Q: The target is a Staphylococcus 4-fold beta flower domain-containing protein, or possibly one domain of it: MNFYDRNGNATAYTEDNTHVYLFNGKAVVYFQCNKVYGFNGSHLGWFENGCIRDLKGKCVMFSSKASGGPIKPIKNKAPGKNIKEDMPIKKNRKQVKIKNIYHIAWSRLSGIDFLLQGV

The starting binder is an antibody Fv: VH: QVQLVQSGAEVKKPGSSVKVSCKASGYTFTKYIISWVRQAPGQGLEWIGGIAVSSGVTNYNAKFQGRVTITVDKSTTTAYMELSSLRSEDTAVYFCARYMKPERPDAFDVWGQGTTVTVSS VL: DIQMTQSPSSLSASVGDRVTITCKASQSIFSFLAWYQQKPGKAPKFLIYAASNLVSGVPDRFSGSGSGTDFTLTISSLQPEDFATYFCQQTFSAPYTFGQGTKLEIK

The predicted pose of the binder on its target:
């Protein structure tokens, strides 16, 4: 499952519906239920209805199964995957933030900037 | 001090194989990926492939798939690249390089000194 | 594969000049771009990662900018030791491709 940004560029992927990798093989976030965590333990947002959302409920990235949120661009061809790096140690999860309602806007964060908050 | 030291220059005939070594020191070898890059005379740099030292998993540039084998020996902290069925266009300087890890964006932060491989008939 | 195109292929300049080298990716690599300096007979020297982050110990006259597909390396005031070949490399997706290089020569 690939995650695409607001410009339709493939940014990251998951193969186990839990751990998210950049195409260079770096693990960047993971899902705990519908919550998105960085490996540093930060709660970064939510994964629901095929969309990754920031803490304000705004869409950051979408998958092919996305529903709701902003109008989505045409998906560009995904690049080649590299060797997965060793998964980082998951630090203790920090307090879950209050869940906001669905928003129809794109996040101010780029997909890459969102993912790198958790490293 | 972090260092990658490569084996010496090689002269080879077409159709033969070459195996270049890359001895790592000054860091935890098993935490990194080692890549191989070559440079033909007067040309640019070309990524050949890499190996995750901990797992032994490899990824090769499709151009070299079937002719290249990258391995590691954890006990001697040494990586190897073997290129078979050599042709004159394989004449190049071959570098090993370390991937930057893991809190930083990827780049090759440490390079070996290079190994000249000459393929001549 | 992601193609990296550098320009110019070669450049003549004088000590003290400001120099700009460009690198263009065939598709978005976001900010996953590195710059290297290489002198004859030597391994590449690591200068910049993530498009704009200067490696510790590299002089601050070197800077990088750009994201997406268009990137630049700038040397604000050339020094005698800066005459070399410069390469960009995308580090977003394998195979990790390099630009063809820019040779910077003394005028």
């Amino acid at each position: 499952m690939n995650f695409y940004d607001r410009n339709g560029n493939a940014t990251a992927y998951t193969e186990d519906n839990t751990h998210v990798y950049l195409f260079n093989g770096k693990a960047v976030v993971y899902f705990q239920c519908n919550k998105v965590y960085g490996f540093n333990g930060s709660h970064l947002g939510w994964f629901e209805n095929g969309c990754i959302r920031d803490l304000k409920g705004k869409c950051v990235m979408f998958s092919s199964k996305a529903s709701g949120g902003p109008i989505k661009p045409i998906k560009n061809k995904a690049p080649g995957k590299n060797i997965k790096e060793d998964m980082p140690i998951k630090k203790n999860r920090k307090q879950v933030k209050i869940k906001n309602i669905y928003h129809i806007a794109w996040s101010r964060l780029s997909g890459i900037d969102f993912l790198l908050q958790g490293v | 001090q972090v260092q990658l030291v490569q084996s010496g220059a090689e002269v080879k005939k077409p159709g033969s194989s070459v195996k270049v070594s890359c001895k790592a020191s000054g860091y935890t070898f098993t935490k990194y990926i080692i890549s191989w890059v070559r440079q033909a005379p007067g040309q640019g740099l070309e990524w050949i492939g890499g190996i995750a030292v901990s797992s032994g998993v490899t990824n090769y540039n499709a151009k070299f798939q079937g002719r290249v084998t990258i391995t590691v020996d954890k006990s001697t902290t040494t990586a190897y690249m073997e290129l078979s069925s050599l042709r004159s266009e394989d004449t190049a300087v071959y570098f090993c390089a370390r991937y930057m890890k893991p809190e930083r964006p990827d780049a090759f932060d440490v390079w070996g000194q290079g190994t000249t491989v000459t393929v001549s008939s | 594969d992601i193609q990296m195109t550098q320009s110019p292929s070669s450049l003549s300049a004088s000590v003290g000049d400001r120099v700009t080298i460009t690198c263009k990716a065939s598709q978005s690599i976001f900010s996953f771009l590195a710059w290297y300096q290489q002198k004859p007979g030597k391994a590449p020297k690591f200068l910049i990662y993530a498009a704009s982050n200067l490696v510790s110990g590299v002089p601050d006259r070197f800077s990088g900018s750009g994201s997406g597909t268009d990137f630049t390396l700038t040397i604000s005031s050339l020094q005698p030791e800066d005459f070399a070949t410069y390469f960009c490399q995308q580090t977003f997706s394998a195979p990790y491709t390099f630009g063809q290089g820019t040779k910077l020569e003394i005028k």

How does it sit, with its heavy chain (HC) and light chain (LC) each numbered sequentially?

A: Every structure and outcome here is a computed prediction, not an experimental measurement. LC Phe30 and Phe32 meet target Ile112, while LC Phe92 pairs its backbone with target Asn24. HC Asn59, LC Ala94 and LC Tyr96 surround target Asn82, and HC Val57 rests on target Ile83. This design is the initial baseline.

Q: What does HC Tyr99 to Glu do?

A: It scores about level with the baseline and is not kept. The tyrosine, in CDR-H3, has no stable contact to lose. Glutamate lands near the similarly charged target Glu85, apparently at little cost.

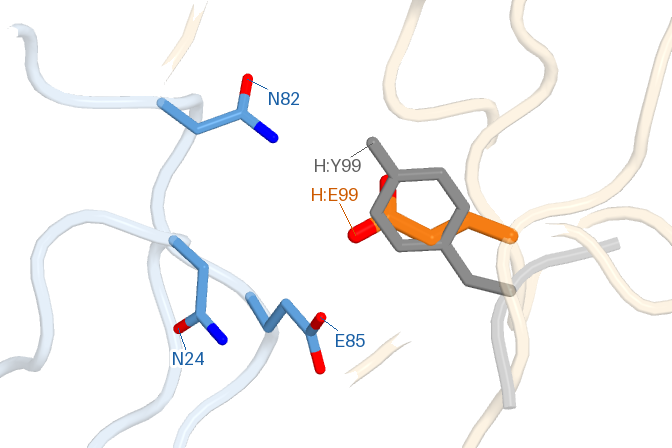
HC Tyr99 to Glu, with the old side chain gray, the new one orange, and target Asn24, Asn82 and Glu85 blue. The close-ups each come from a single predicted structure, whose polar contacts are dashed; the text counts only contacts that most of the models share.

Q: And HC Val57 to Met with LC Phe30 to Leu?

A: The calculation strongly disfavors this mutant and cannot place it reliably. The valine covers target Ile83, and the CDR-L1 ring spans target Asn9, Thr11 and Ile112. Disturbing either patch could be responsible.

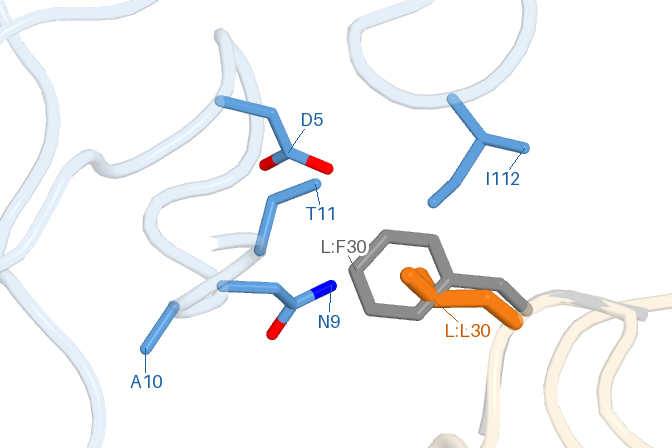
LC Phe30 to Leu beside target Asn9, Thr11 and Ile112.

Q: What about HC Asp106 to Leu, LC Phe92 to Val and LC Ala94 to Ile?

A: Together they score far below the baseline, with no dependable pose. Leucine cannot reproduce the aspartate's hydrogen bond to target Asn24, valine lacks the ring lying on target Thr11, Phe23 and Pro79, and isoleucine adds bulk at target Asn82. Their effects cannot be separated here.

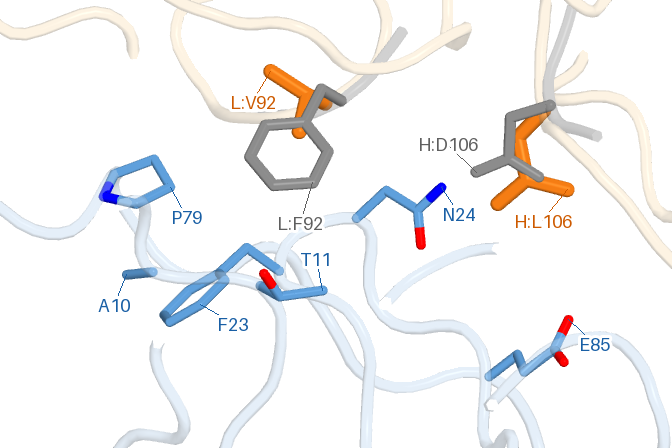
LC Phe92 to Val and HC Asp106 to Leu, with target Phe23, Asn24, Pro79 and Glu85.

Q: How do LC Phe32 to Asp and LC Ala94 to Asn fare?

A: They are heavily disfavored, and the binder's position becomes uncertain. A charge probably suits the hydrophobic target Leu22 and Ile112 less than the ring does, but asparagine may also crowd target Asn82.

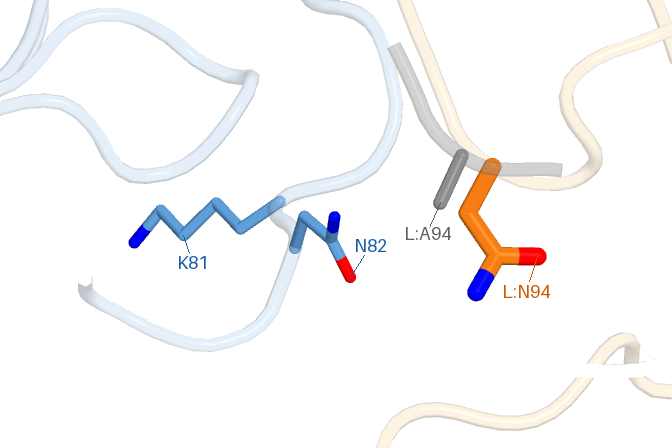
LC Ala94 to Asn, overlaid on the baseline pose near target Lys81 and Asn82.

Q: And HC Arg104 to Gln?

A: It roughly ties, so the baseline stands. Either side chain only grazes target Lys26, suggesting the charge matters little. Elsewhere, HC Ala52 settles against target Ile83.

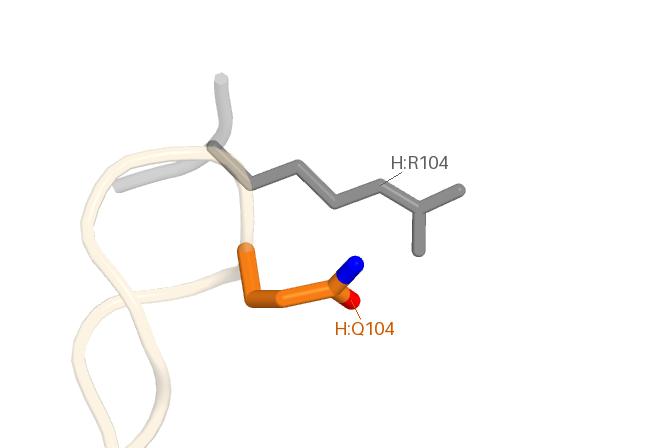
HC Arg104 to Gln, with no target residue near enough to draw.

Q: What happens with LC Ala94 to Leu?

A: It scores far below the baseline, and no reliable pose emerges. This CDR-L3 alanine fits against target Asn82, apparently with little room to spare. Crowding would also fit the isoleucine and asparagine mutants.

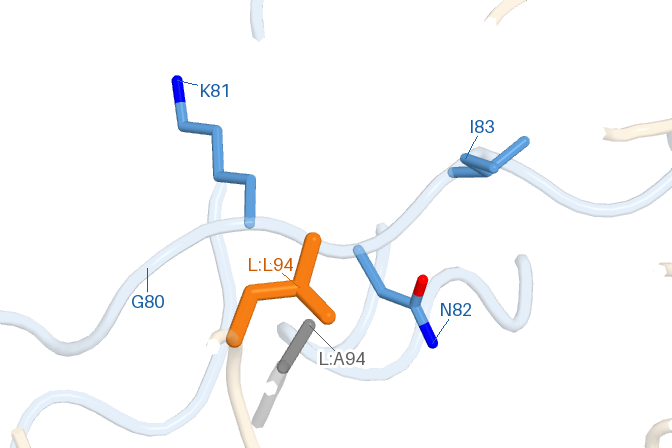
LC Ala94 to Leu beside target Gly80, Lys81, Asn82 and Ile83.

Q: What about HC Ala52 to Lys?

A: The calculation favors it, and it becomes the baseline. Alanine only brushes target Ile83 from CDR-H2. Lysine lies along that residue, hydrogen-bonds to the backbone of target Lys84 and forms a salt bridge with target Asp86, so both its hydrocarbon stem and its charged tip seem useful. Meanwhile, HC Tyr99 gains a hydrogen bond to target Asn82, and HC Asp106 loses its bond to target Asn24.

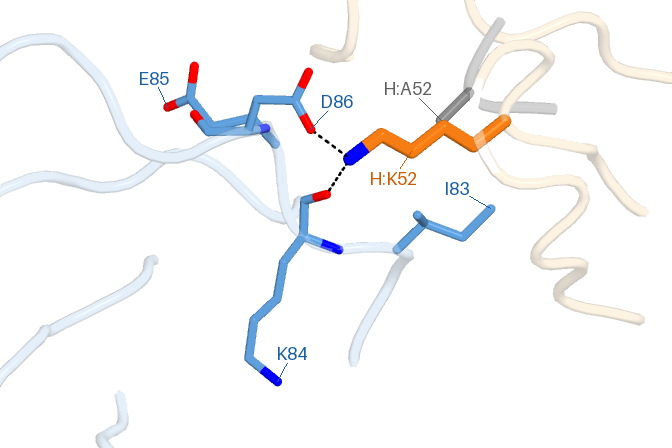
HC Ala52 to Lys with target Ile83, Lys84, Glu85 and Asp86.

Q: And HC Val57 to His with HC Asn59 to Ser?

A: This CDR-H2 pair scores below the new baseline. Histidine hardly reaches target Ile83, which valine covers. Serine retains the contacts with target Asn82 and Ile83 but loses the hydrogen bond to the backbone of target Lys81, and HC Tyr99 loses its bond too. Either substitution could carry the cost.

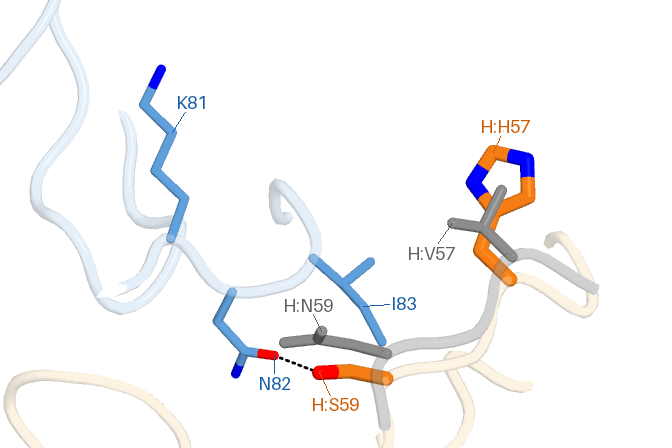
HC Val57 to His and HC Asn59 to Ser near target Lys81, Asn82 and Ile83.

Q: What does HC Asn59 to Phe do?

A: It is disfavored by the calculation. The ring rests against target Asn82 and Ile83 but cannot make asparagine's hydrogen bonds to target Lys81 and Asn82. HC Tyr99 also loses its bond, although HC Asp106 regains its own. Packing seems a poor replacement for polar contacts here.

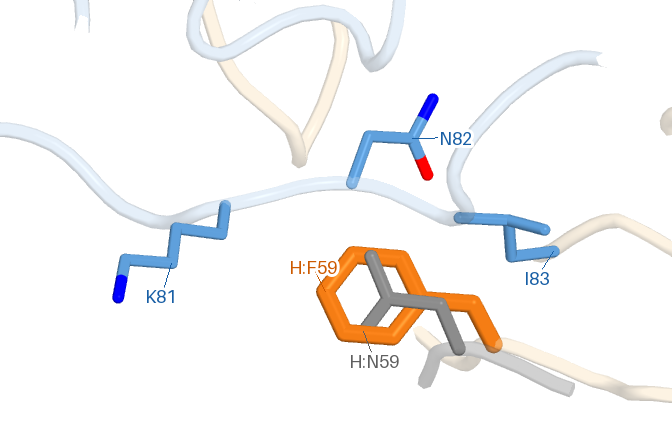
HC Asn59 to Phe near target Lys81, Asn82 and Ile83.

Q: How about HC Glu103 to Pro, HC Arg104 to Pro and LC Phe92 to Asn?

A: The mutant scores about even and is not kept. The prolines give up contacts but remove like-charge pairings, of glutamate with target Glu85 and Asp86 and of arginine with target Lys26. Asparagine loses the ring's packing while retaining the backbone bond to target Asn24. Gains and losses may cancel.

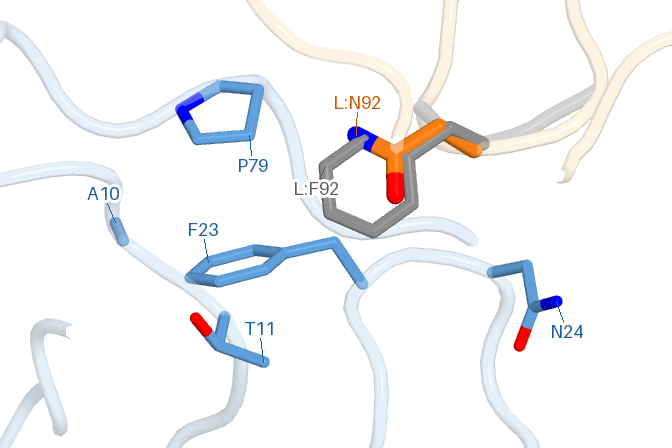
LC Phe92 to Asn among target Thr11, Phe23, Asn24 and Pro79.

Q: And HC Met100 to Gly, HC Arg104 to Glu and HC Asp106 to Gly?

A: The calculation shows no clear preference, so the baseline stays. Neither the methionine nor the aspartate holds a steady contact there. Glutamate removes the like charge beside target Lys26 but scarcely reaches it, which may explain the lack of benefit.

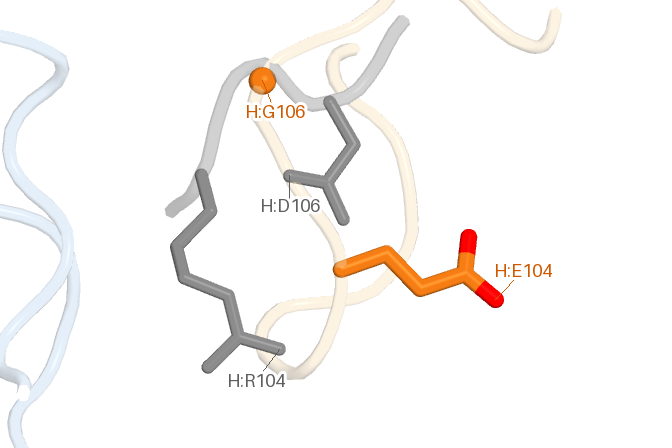
HC Arg104 to Glu and HC Asp106 to Gly, with the old binder overlaid on the new pose and no target residue close enough to show.

Q: What does LC Phe92 to Val do alone?

A: It scores far below the baseline. The backbone bond to target Asn24 survives, but packing against target Thr11, Phe23 and Pro79 disappears. The asparagine mutant loses that packing too, so the contacts do not explain the difference. Valine's branching may fit poorly, or asparagine's accompanying substitutions may compensate.

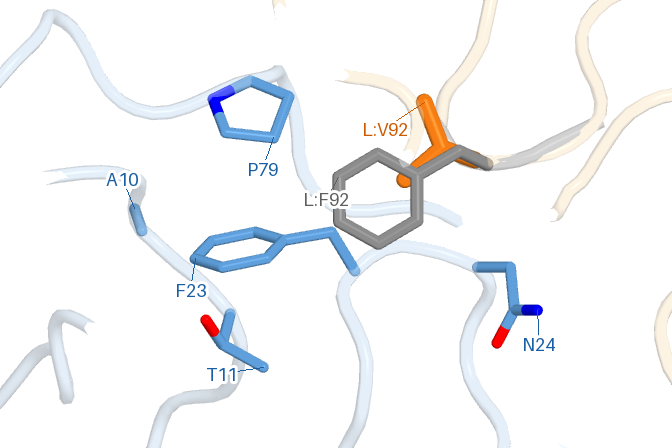
LC Phe92 to Val among target Thr11, Phe23, Asn24 and Pro79.

Q: What about HC Tyr99 to Glu with LC Tyr96 to Leu?

A: This pair scores above the baseline and replaces it. Both tyrosines hydrogen-bond to target Asn82, while their replacements only skim it, so the contacts leave the gain unexplained. Glutamate alone is neutral in the starting design, which hints at a role for leucine, but the background differs.

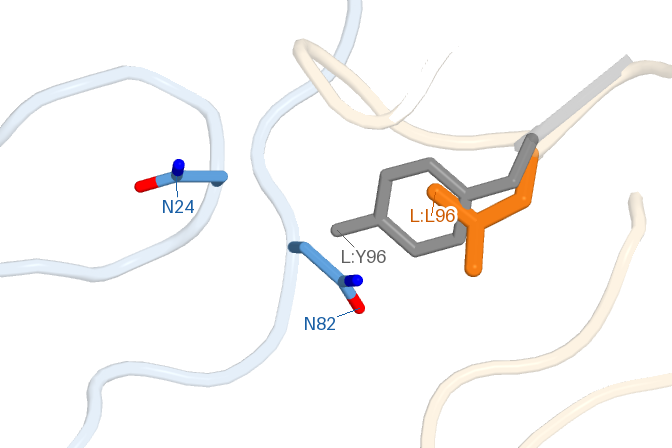
LC Tyr96 to Leu near target Asn24 and Asn82.

Q: And HC Met100 to Gly, HC Pro102 to Gly and LC Phe92 to Asn?

A: The mutant is favored by the calculation, and all three carry forward. The proline's backbone bond to target Lys26 and packing against target Glu85 fade, and both glycines make only glancing contact. Asparagine again sheds the ring's packing and keeps the backbone bond to target Asn24, while LC Phe30 gains contact with target Asn9. The glycines might let CDR-H3 relax, but no single substitution can be credited.

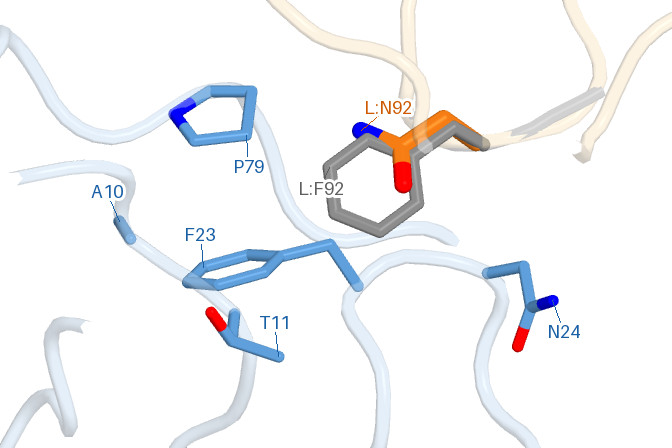
LC Phe92 to Asn beside target Thr11, Phe23, Asn24 and Pro79.

Q: What does LC Thr91 to Ser do?

A: It scores about the same, leaving the baseline unchanged. Both residues make only marginal contact with target Asn24, so the methyl group seems dispensable.

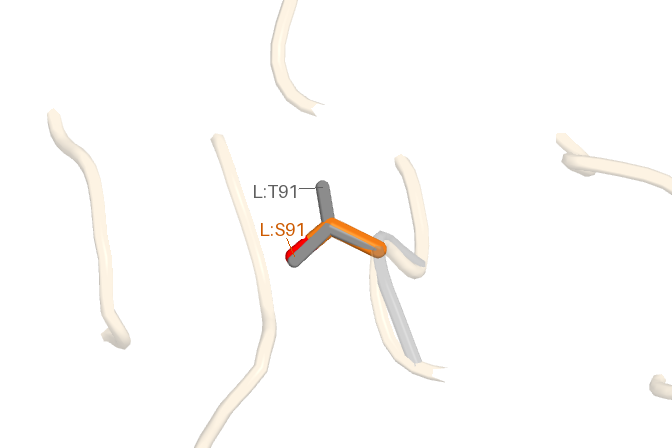
LC Thr91 to Ser, with no target residue within drawing range.

Q: Which design is best overall?

A: The one combining HC Ala52 to Lys, Tyr99 to Glu, Met100 to Gly and Pro102 to Gly with LC Phe92 to Asn and Tyr96 to Leu. It scores far above the start, with a confidently predicted interface.

Its sequences are: VH: QVQLVQSGAEVKKPGSSVKVSCKASGYTFTKYIISWVRQAPGQGLEWIGGIKVSSGVTNYNAKFQGRVTITVDKSTTTAYMELSSLRSEDTAVYFCAREGKGERPDAFDVWGQGTTVTVSS VL: DIQMTQSPSSLSASVGDRVTITCKASQSIFSFLAWYQQKPGKAPKFLIYAASNLVSGVPDRFSGSGSGTDFTLTISSLQPEDFATYFCQQTNSAPLTFGQGTKLEIK

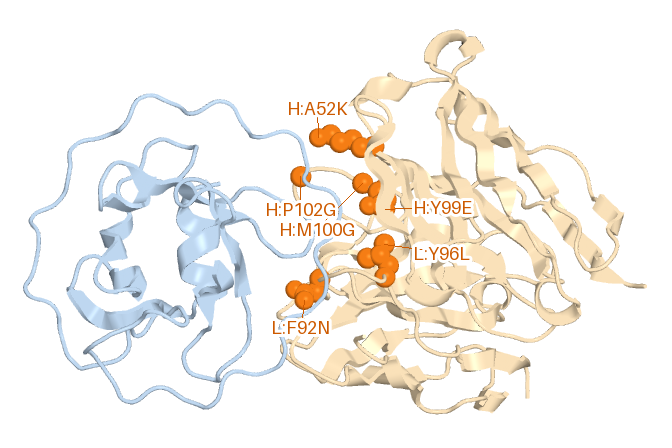
The whole final complex, with the target pale blue, the binder pale orange and side chains differing from the start as orange spheres.

Q: What does this target want from a binder?

A: The predictions favor close engagement of the target loop from Gly80 to Asp86. That means a long, positive side chain at HC 52 reaching target Asp86, a hydrogen-bonding asparagine at HC 59, and a small alanine at LC 94 against target Asn82. The best design also keeps the LC 92 backbone bond to target Asn24 and aromatic rings at LC 30 and 32 over target Ile112, though neither ring is changed alone.

The predictions disfavor bulk at LC 94, valine at LC 92 and phenylalanine at HC 59, and a charge at LC 32 is suspect. CDR-H3 appears more tolerant, accepting glycines and changes of charge in several combinations.